# Antibody variants against a homocitrate synthase, mutation by mutation

Glu42 is the residue to notice first on this target, a homocitrate synthase from Coriobacteriia. It is an acid beside a mostly greasy helical surface built from Leu45, Ala46, Ala49, Leu91, Ile95 and Phe96. A second patch, around Ile24, Ile25, Ala26 and Pro28, continues the site. The structures and outcomes below are all computed predictions; none was measured at the bench.

Target sequence: MDIQAIIDQVVETLREAPEKAQEIIADPAAAVEQITGHRLEEGDLASVAQGVLAKIGEEGGDLQEKLAGLGGSIGEAVSSLIGNNETFGNLLDNIFKK

The binder is an antibody Fv. H: marks its heavy chain and L: its light chain, each numbered sequentially from its first residue; residues without a prefix belong to the target.

Starting template, heavy then light chain: VH: QVQLVQSGAEVKKPGSSVKVSCKASGGTFNRYSISWVRQAPGQGLEWMGWILLVNGKTNYAQKFQGRVIITADESSNTAYMELNSLKSEDTAVYYCAKSDVNPFSILLGPAANALDIWGQGTMVTVSS VL: DIVLTQTPLSLPVSLGDQASISCRSSQSVQLSASVNSLHWYLQKPGQSPKLLIYKASNRFSGVPDRFSGSGSGTDFTLKISRVEAEDLGVYFCSQGTFDYPRTFGAGTKLELK

Modelled complex:
């Protein structure tokens, strides 16, 4: 299982259908399994979450704007997380990995 | 298995403040959010706010903004709810309850997840 | 705020009866095809609420299989196939979508006839 390939599949899904961000946030294990065929444990989901946000931050432009433009608290949360990738990664490692 | 144990009942005068504690045992304290929910006598449940235990980030219901302060102390695995400027209508049982967070929603708090473990409740009576 | 309307507010039963409680939300609490952020709690007299059903249809650990939840979007049902004395109390539905505050229904009191 290649975590980078999973990250790429999730990001591509969000490019095609940004509104799926809500589904991924609500139940990430189920959503990632639907996208990739793999049911990930929590530590691997944390790696995917960090990688997805990093890739969205690196790409900029259209996808960032579409995700930030999602309504309400989701758009605000996505915007905040994109700007803080390293802090977010450290938080995830402390809570979900080991 | 997680347990939440709250401080004892309190009787307060109007205009004063109360601080209720909620001590967690079992599980991993930093992987929770703690919500505070109150129930006036004979009434339903009213959500007040939550705290993320890993970093202390809070979210308060607008009704309580400016009067409620939710904090946590990781060293003692204890969350606190302080309600200021008490009025008689603040008489209620105050509950703490936990939810888990997930890697994609950690800063959004316990969205989508239920309040799975509740404390025993703390009666706060506000009377002159 | 999302308003949750429970019916009935009082449900008198005999032990062994089937019971059915409805919760209707003022707007959808469905977050994905498979996730409805609608939960059911039981509060027995003198006790704190306890989680019964999470995300519409999943029984929480230790909850007997006579309890079942169903529904999606705005319309949800809790069923008890055979009421026992320990099931008496007040049932609350609750939602926890991405838009705060979290809200609760007014409650349904399950009580003996």
């Amino acid at each position: 299982m290649d975590i980078q390939a999973i990250i790429d599949q999730v990001v591509e899904t969000l490019r095609e259908a940004p509104e799926k961000a809500q589904e991924i946030i609500a139940d990430p294990a189920a959503a990632v399994e639907q996208i990739t065929g793999h049911r990930l444990e929590e530590g691997d989901l944390a790696s995917v979450a960090q990688g997805v946000l990093a890739k969205i931050g690196e790409e900029g432009g259209d996808l960032q704007e579409k995700l930030a433009g999602l309504g309400g608290s989701i758009g605000e949360a996505v915007s905040s997380l994109i700007g803080n990738n390293e802090t977010f990664g450290n938080l995830l490692d402390n809570i979900f990995k080991k | 298995q997680v347990q939440l144990v709250q401080s004892g009942a309190e009787v307060k005068k109007p205009g004063s403040s109360v601080k209720v504690s909620c001590k967690a045992s079992g599980g991993t304290f930093n992987r929770y959010s703690i919500s505070w929910v109150r129930q006036a006598p004979g009434q339903g449940l009213e959500w007040m706010g939550w705290i993320l235990l890993v970093n202390g980030k809070t979210n308060y219901a607008q009704k309580f903004q400016g009067r409620v302060i939710i904090t946590a102390d990781e060293s003692s695995n204890t969350a606190y709810m302080e309600l200021n400027s008490l009025k008689s209508e603040d008489t209620a049982v105050y509950y703490c309850a936990k939810s888990d967070v997930n890697p994609f929603s950690i800063l959004l708090g316990p969205a989508a997840n239920a309040l799975d473990i509740w404390g025993q409740g703390t009666m706060v009576t506000v009377s002159s | 705020d999302i308003v949750l309307t429970q019916t009935p507010l009082s449900l008198p039963v005999s032990l062994g009866d089937q019971a059915s409680i409805s919760c209707r939300s003022s707007q959808s609490v469905q977050l994905s095809a498979s996730v409805n952020s609608l939960h059911w709690y039981l509060q027995k007299p003198g006790q704190s609420p306890k989680l019964l059903i999470y995300k519409a249809s999943n029984r929480f650990s230790g909850v007997p299989d006579r309890f079942s939840g169903s529904g999606s979007g705005t319309d949800f049902t809790l069923k008890i196939s055979r009421v026992e004395a320990e099931d008496l109390g007040v049932y609350f539905c609750s939602q926890g979508t991405f838009d705060y505050p979290r809200t609760f229904g007014a409650g349904t009191k399950l009580e003996l006839k």

In this template H:Arg31 forms a salt bridge with Glu42, while CDR-H3, led by H:Pro103, H:Phe104 and H:Ile106, covers much of the greasy surface. CDR-L1 and CDR-L3 sit over the Gln22 to Ala26 stretch. Each variant is compared with the template current at that point.

## Tyrosine for H:Arg31, tryptophan for H:Leu107, valine for H:Leu108

This variant puts tyrosine in place of H:Arg31 (CDR-H1), which pairs with Glu42 and packs against Ile95 and Phe96. In CDR-H3, tryptophan replaces H:Leu107, which touches Leu81, and valine replaces H:Leu108, which touches Ile25, Ser73 and Ala77.

Together, the mutations are expected to leave binding about as is, so the template stays. H:Tyr31 only brushes Ile95, but H:Trp107 reaches Leu53, Ala77, Val78, Leu81 and Ile95. The larger aromatic surface may offset the lost salt bridge.

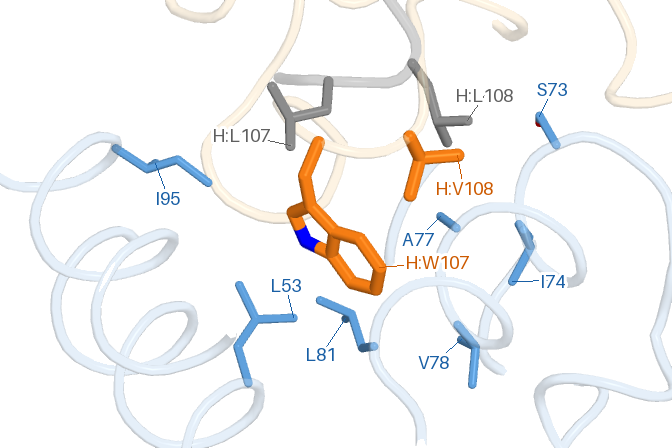
With the old side chains gray, the new orange and the target blue, tryptophan at H:107 and valine at H:108 are shown near Leu53, Ser73, Ile74, Ala77, Val78, Leu81 and Ile95. These views use one predicted model apiece and draw its polar contacts as dashes; the description keeps to bonds found in a majority of the models.

## Histidine for H:Asn102, arginine for L:Ser32

Histidine takes the place of H:Asn102 (CDR-H3), whose side chain hydrogen-bonds to the backbone of Ile25 and which rests on Pro28. Arginine takes the place of L:Ser32 (CDR-L1), which touches Glu23.

The binder is altered by both mutations, and its predicted grip is greatly loosened; the template stays. The model places neither new side chain reliably. Histidine's bulk may not suit the asparagine's place, but the two effects cannot be separated.

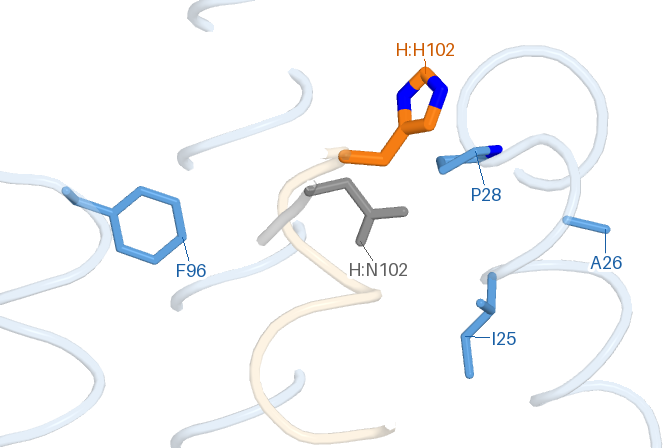
Histidine in place of H:Asn102, near Ile25, Ala26, Pro28 and Phe96.

## Histidine for H:Phe104, tyrosine for H:Ile106, methionine for L:Leu31

H:Phe104 packs against Ile24, Ile25, Pro28, Val48 and Ala49, and becomes histidine. H:Ile106, against Phe88, Leu91 and Phe96, becomes tyrosine. L:Leu31, against Gln22 and Ala26, becomes methionine.

With these mutations, this binder is predicted to grip the target far worse, and the template is unchanged. No new contacts can be read with confidence. Two of the three changes bring polar groups to greasy surroundings, a plausible cost.

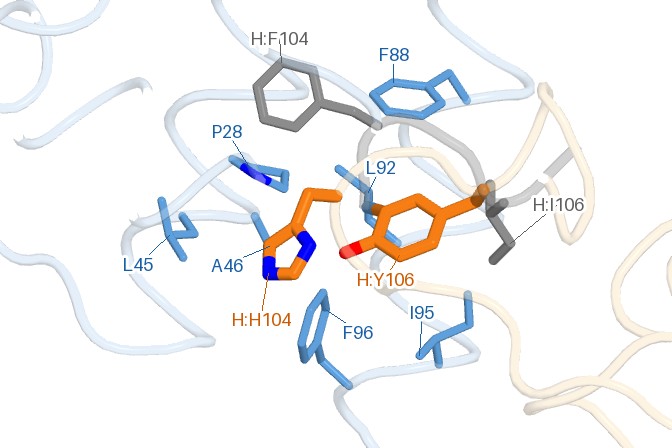
Histidine at H:104 and tyrosine at H:106, near Pro28, Leu45, Ala46, Phe88, Leu92, Ile95 and Phe96.

## Leucine for H:Pro103, glutamate for H:Ile106

Leucine replaces H:Pro103, which packs against Glu42, Leu45, Ala46 and Phe96. Glutamate replaces H:Ile106, with its contacts to Phe88, Leu91 and Phe96.

Carrying both mutations, the binder is probably much weaker than the template, which stays. Neither new residue has a dependable placement. A charge among Phe88, Leu91 and Phe96 is likely unfavorable, though leucine's share is unknown.

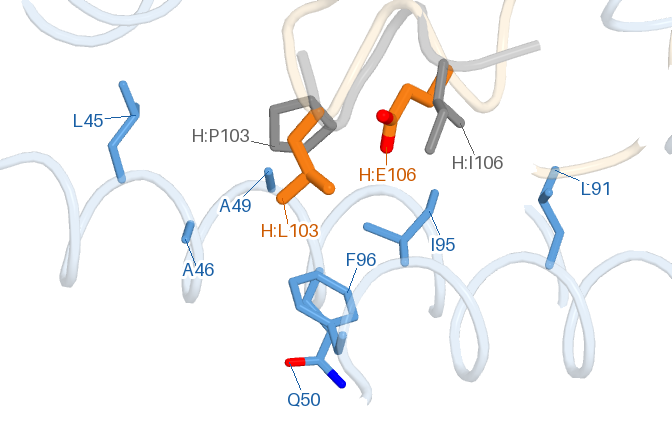
Leucine at H:103 and glutamate at H:106, near Leu45, Ala46, Ala49, Gln50, Leu91, Ile95 and Phe96.

## Valine for H:Ser105

H:Ser105, between two major contact residues in CDR-H3, only grazes Ile25. Here it becomes valine, alone.

The mutation is expected to weaken binding, and the template stays. H:Val105 does pack against Ile25, but H:Pro103 loses Leu45, H:Phe104 loses Val48 and H:Ala112 loses Ala26. The bulkier side chain may disturb its neighbors more than its own contact repays.

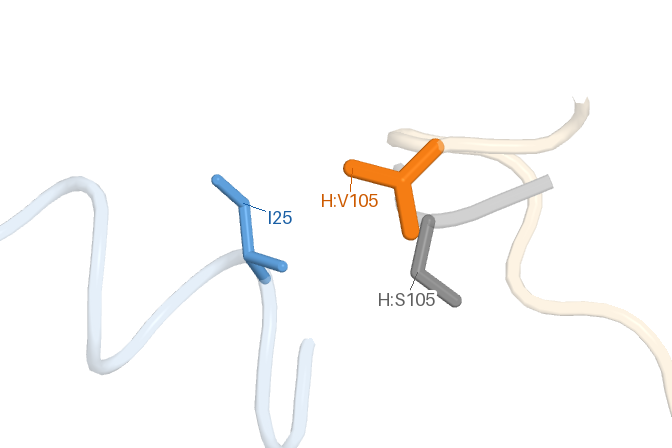
Valine in place of H:Ser105, near Ile25.

## Glutamine for H:Arg31

This single mutation puts glutamine in place of H:Arg31, the partner of Glu42 that also packs against Ile95 and Phe96.

The binder is altered at one position, and its predicted grip is loosened; the template stays. H:Gln31 merely skims Ile95. Glutamine is polar but uncharged, so losing the salt bridge is the likely reason.

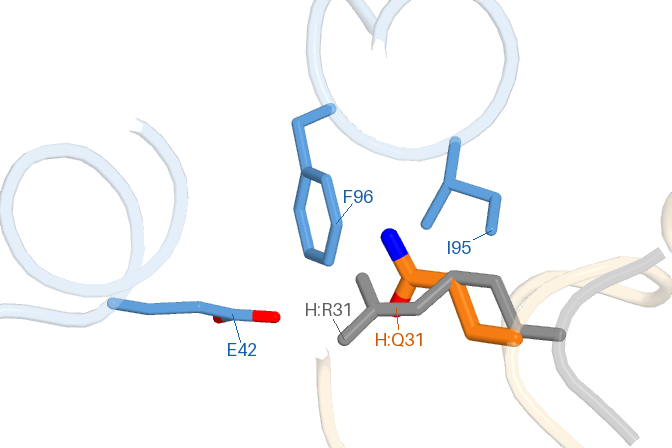
Glutamine in place of H:Arg31, near Glu42, Ile95 and Phe96.

## Glycine for L:Ala33

L:Ala33 sits in CDR-L1 without a lasting target contact. Glycine replaces it, with no other change.

With this mutation, the binder is predicted to grip the target better, and L:Gly33 enters the template. The new residue lightly meets Glu23, while several packing contacts elsewhere disappear. The contacts do not explain the gain; glycine's flexibility may help the loop settle.

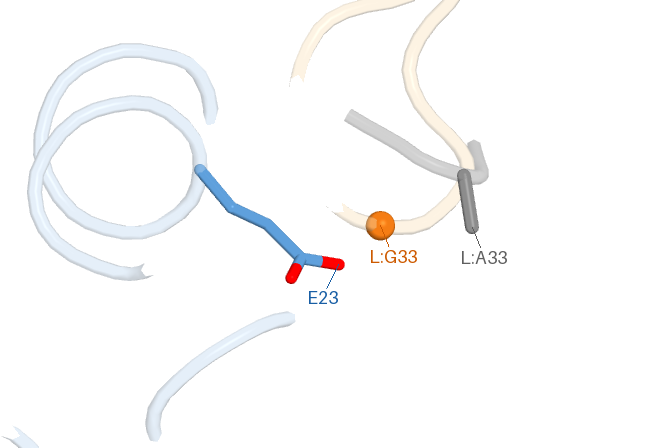
Glycine in place of L:Ala33, near Glu23.

## Valine for H:Pro103, tryptophan for H:Asn113, tyrosine for L:Ser32

Valine replaces H:Pro103, which still packs against Glu42, Leu45, Ala46 and Phe96. Tryptophan replaces H:Asn113, at the edge of Ala26. Tyrosine replaces L:Ser32, whose side chain now hydrogen-bonds to the backbone of Glu19.

Carrying all three mutations, the binder is probably far weaker than the template, which stays. The model gives no trustworthy position for any of them. Two large aromatics may crowd the site, but the damage cannot be assigned.

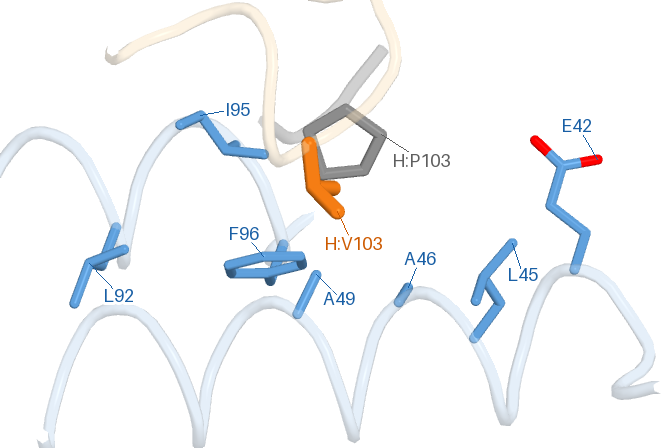
Valine in place of H:Pro103, near Glu42, Leu45, Ala46, Ala49, Leu92, Ile95 and Phe96.

## Threonine for L:Ser32, aspartate for L:Phe98

Threonine replaces L:Ser32 and its hydrogen bond to the Glu19 backbone. Aspartate replaces L:Phe98 (CDR-L3), which packs against Gln22, Ile25 and Ile74.

The pair is expected to weaken binding, and the template stays. L:Thr32 moves to Glu23, and L:Asp98 finds no stable partner. An acid suits Ile25 and Ile74 poorly, a likely contributor, though threonine may also matter.

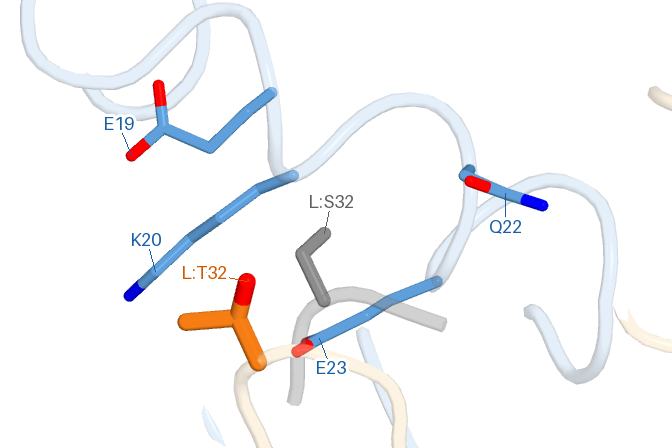
Threonine in place of L:Ser32, near Glu19, Lys20, Gln22 and Glu23.

## Serine for H:Asn102

Serine alone replaces H:Asn102, which bonds to the Ile25 backbone and packs against Pro28.

The binder is altered by this one mutation, and its predicted grip is greatly loosened; the template stays. H:Ser102 keeps Pro28 but loses the hydrogen bond, despite packing gained elsewhere. Serine is polar but shorter, and probably cannot replace the asparagine's bond.

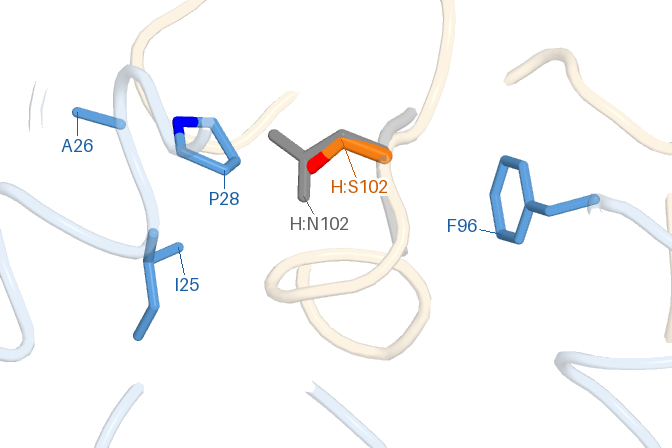
Serine in place of H:Asn102, near Ile25, Ala26, Pro28 and Phe96.

## Glycine for H:Asn102

The same asparagine, with the same two contacts, now becomes glycine.

With this mutation, the binder is predicted to grip the target far worse, and the template stays. The model shows no reliable new contact. Glycine has no side chain to offer the Ile25 backbone, which fits the loss.

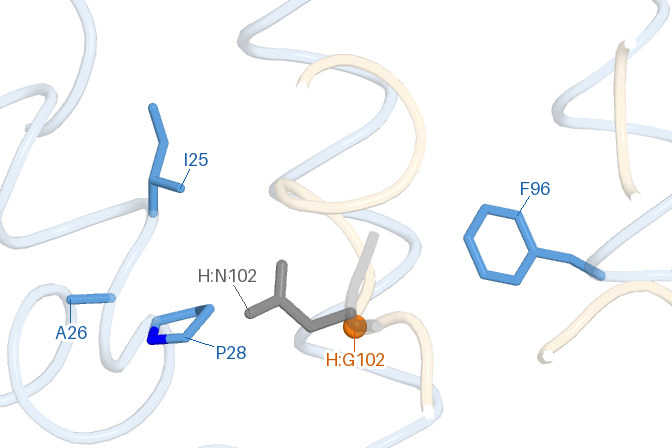
Glycine in place of H:Asn102, near Ile25, Ala26, Pro28 and Phe96.

## Serine for H:Asn30, tyrosine for H:Ala112

Serine replaces H:Asn30 (CDR-H1), which skirts Ile95. Tyrosine replaces H:Ala112, late in CDR-H3, which lightly touches Ala26.

Carrying both mutations, the binder is probably stronger than the template, and both are carried forward. H:Ser30 still just reaches Ile95, whereas H:Tyr112 packs against Gln22, Ile25 and Ala26. The added aromatic surface is a likely source of the gain, though the mutations were not separated.

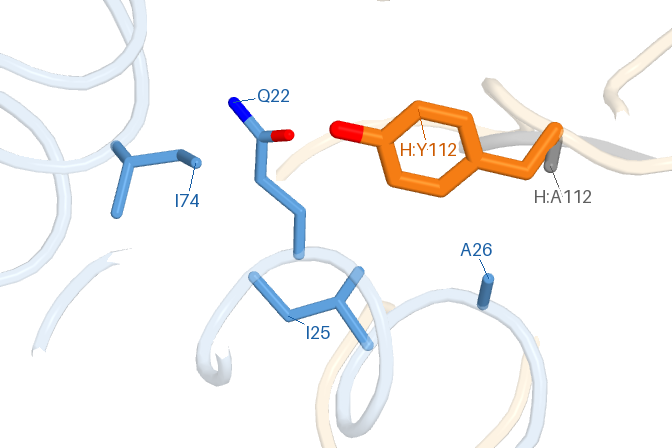
Tyrosine in place of H:Ala112, near Gln22, Ile25, Ala26 and Ile74.

## Lysine for H:Arg31, asparagine for H:Phe104

Lysine replaces H:Arg31, the salt-bridge partner of Glu42. Asparagine replaces H:Phe104, which fills the space by Ile24, Ile25, Pro28, Val48 and Ala49.

The pair is expected to weaken binding severely, and the template stays. Neither new side chain is placed with confidence. Lysine keeps the positive charge, so swapping a large aromatic for a small polar group is the likelier problem, but that remains unproven.

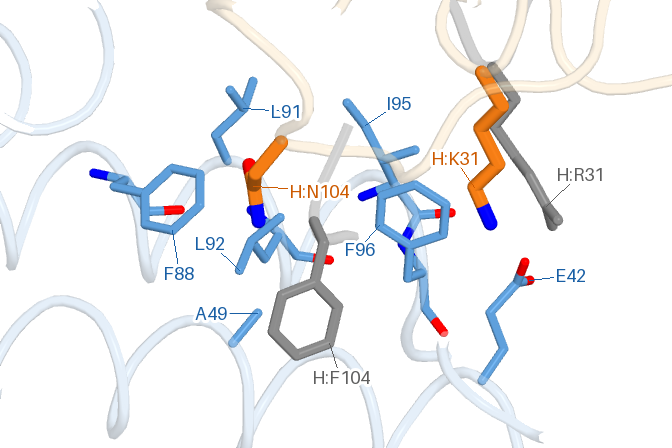
Lysine at H:31 and asparagine at H:104, laid onto the earlier design's pose, near Glu42, Ala49, Phe88, Leu91, Leu92, Ile95 and Phe96.

## Lysine for H:Arg31, tryptophan for H:Val101

Lysine again replaces H:Arg31 and its contacts with Glu42, Ile95 and Phe96. Tryptophan replaces H:Val101, at the start of the CDR-H3 contact stretch, which slightly touches Phe96.

The binder is altered by both mutations, and its predicted grip is greatly loosened; the template stays. Again, no new contact is dependable. Tryptophan may be too bulky here, but lysine cannot be cleared.

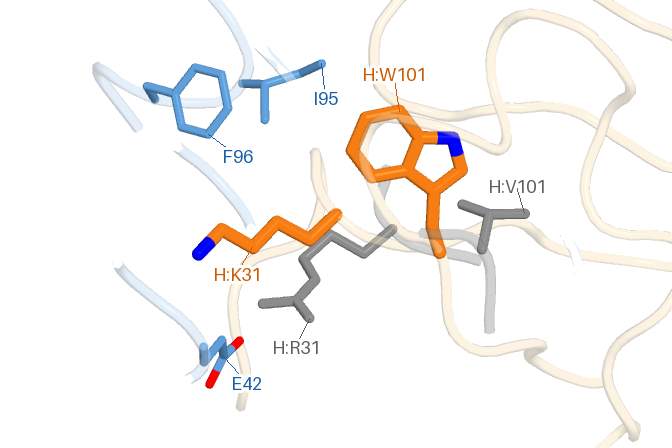
Lysine at H:31 and tryptophan at H:101, near Glu42, Ile95 and Phe96.

## Proline for H:Leu53, phenylalanine for H:Leu115, leucine for L:Phe98

Proline replaces H:Leu53 (CDR-H2) and phenylalanine replaces H:Leu115 (CDR-H3); neither leucine has a lasting target contact. Leucine replaces L:Phe98, which packs against Ile25, Ser73 and Ile74.

With these mutations, the binder is predicted to grip the target better, and all three enter the template. L:Leu98 keeps only Ile74, while H:Val101, H:Ile106 and H:Leu108 gain contacts with Phe96, Phe88 and Ser73. Leucine stays greasy, which suits Ile74, but the gain has no clear single source.

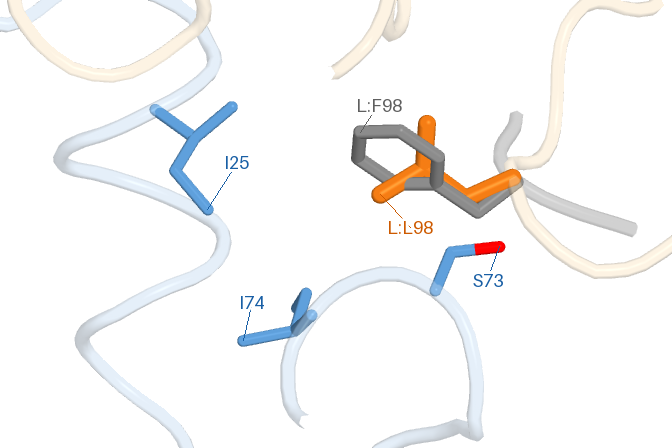
Leucine in place of L:Phe98, near Ile25, Ser73 and Ile74.

## The resulting design

This last template is the overall best, predicted to bind far better than the start. It carries H:Ser30, H:Pro53, H:Tyr112, H:Phe115, L:Gly33 and L:Leu98.

Final sequence, heavy then light chain: VH: QVQLVQSGAEVKKPGSSVKVSCKASGGTFSRYSISWVRQAPGQGLEWMGWILPVNGKTNYAQKFQGRVIITADESSNTAYMELNSLKSEDTAVYYCAKSDVNPFSILLGPAYNAFDIWGQGTMVTVSS VL: DIVLTQTPLSLPVSLGDQASISCRSSQSVQLSGSVNSLHWYLQKPGQSPKLLIYKASNRFSGVPDRFSGSGSGTDFTLKISRVEAEDLGVYFCSQGTLDYPRTFGAGTKLELK

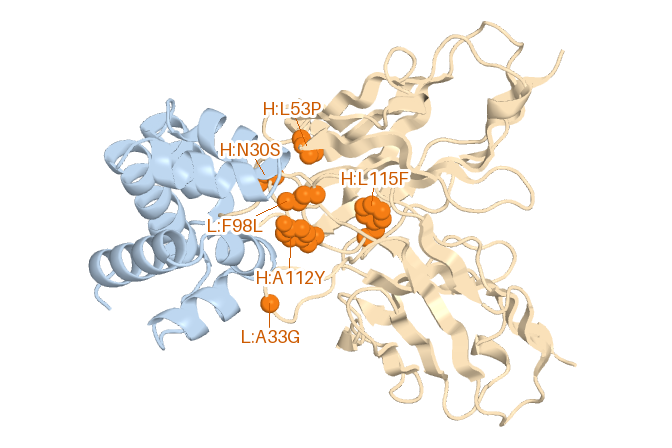
The whole final complex has the target in pale blue, the binder in pale orange and the side chains that differ from the start as orange spheres.

## What this target wants from a binder

The predictions favor keeping H:Asn102 above all: serine and glycine, each tested alone, cost heavily, and its side chain bonds to the Ile25 backbone. They also favor arginine at H:31, facing Glu42. Glutamine alone is weaker there; tyrosine breaks even only alongside other changes, and lysine is tested only in company.

For the greasy surface, the predictions favor proline at H:103, phenylalanine at H:104 and isoleucine at H:106. Every replacement there scores far worse, but always in combination, so the individual costs are uncertain. Small H:Ser105 is best left alone.

Over Gln22, Ile25 and Ala26, an aromatic at H:112 looks useful. At L:98, a greasy side chain looks safer than an acid. L:Gly33 is favored on its own evidence, and L:Ser32 is a sensible default, since its three replacements all appear in weaker combinations. Above all, avoid trading the H:Asn102 bond for packing elsewhere, and be wary of placing charge or extra bulk in the CDR-H3 core.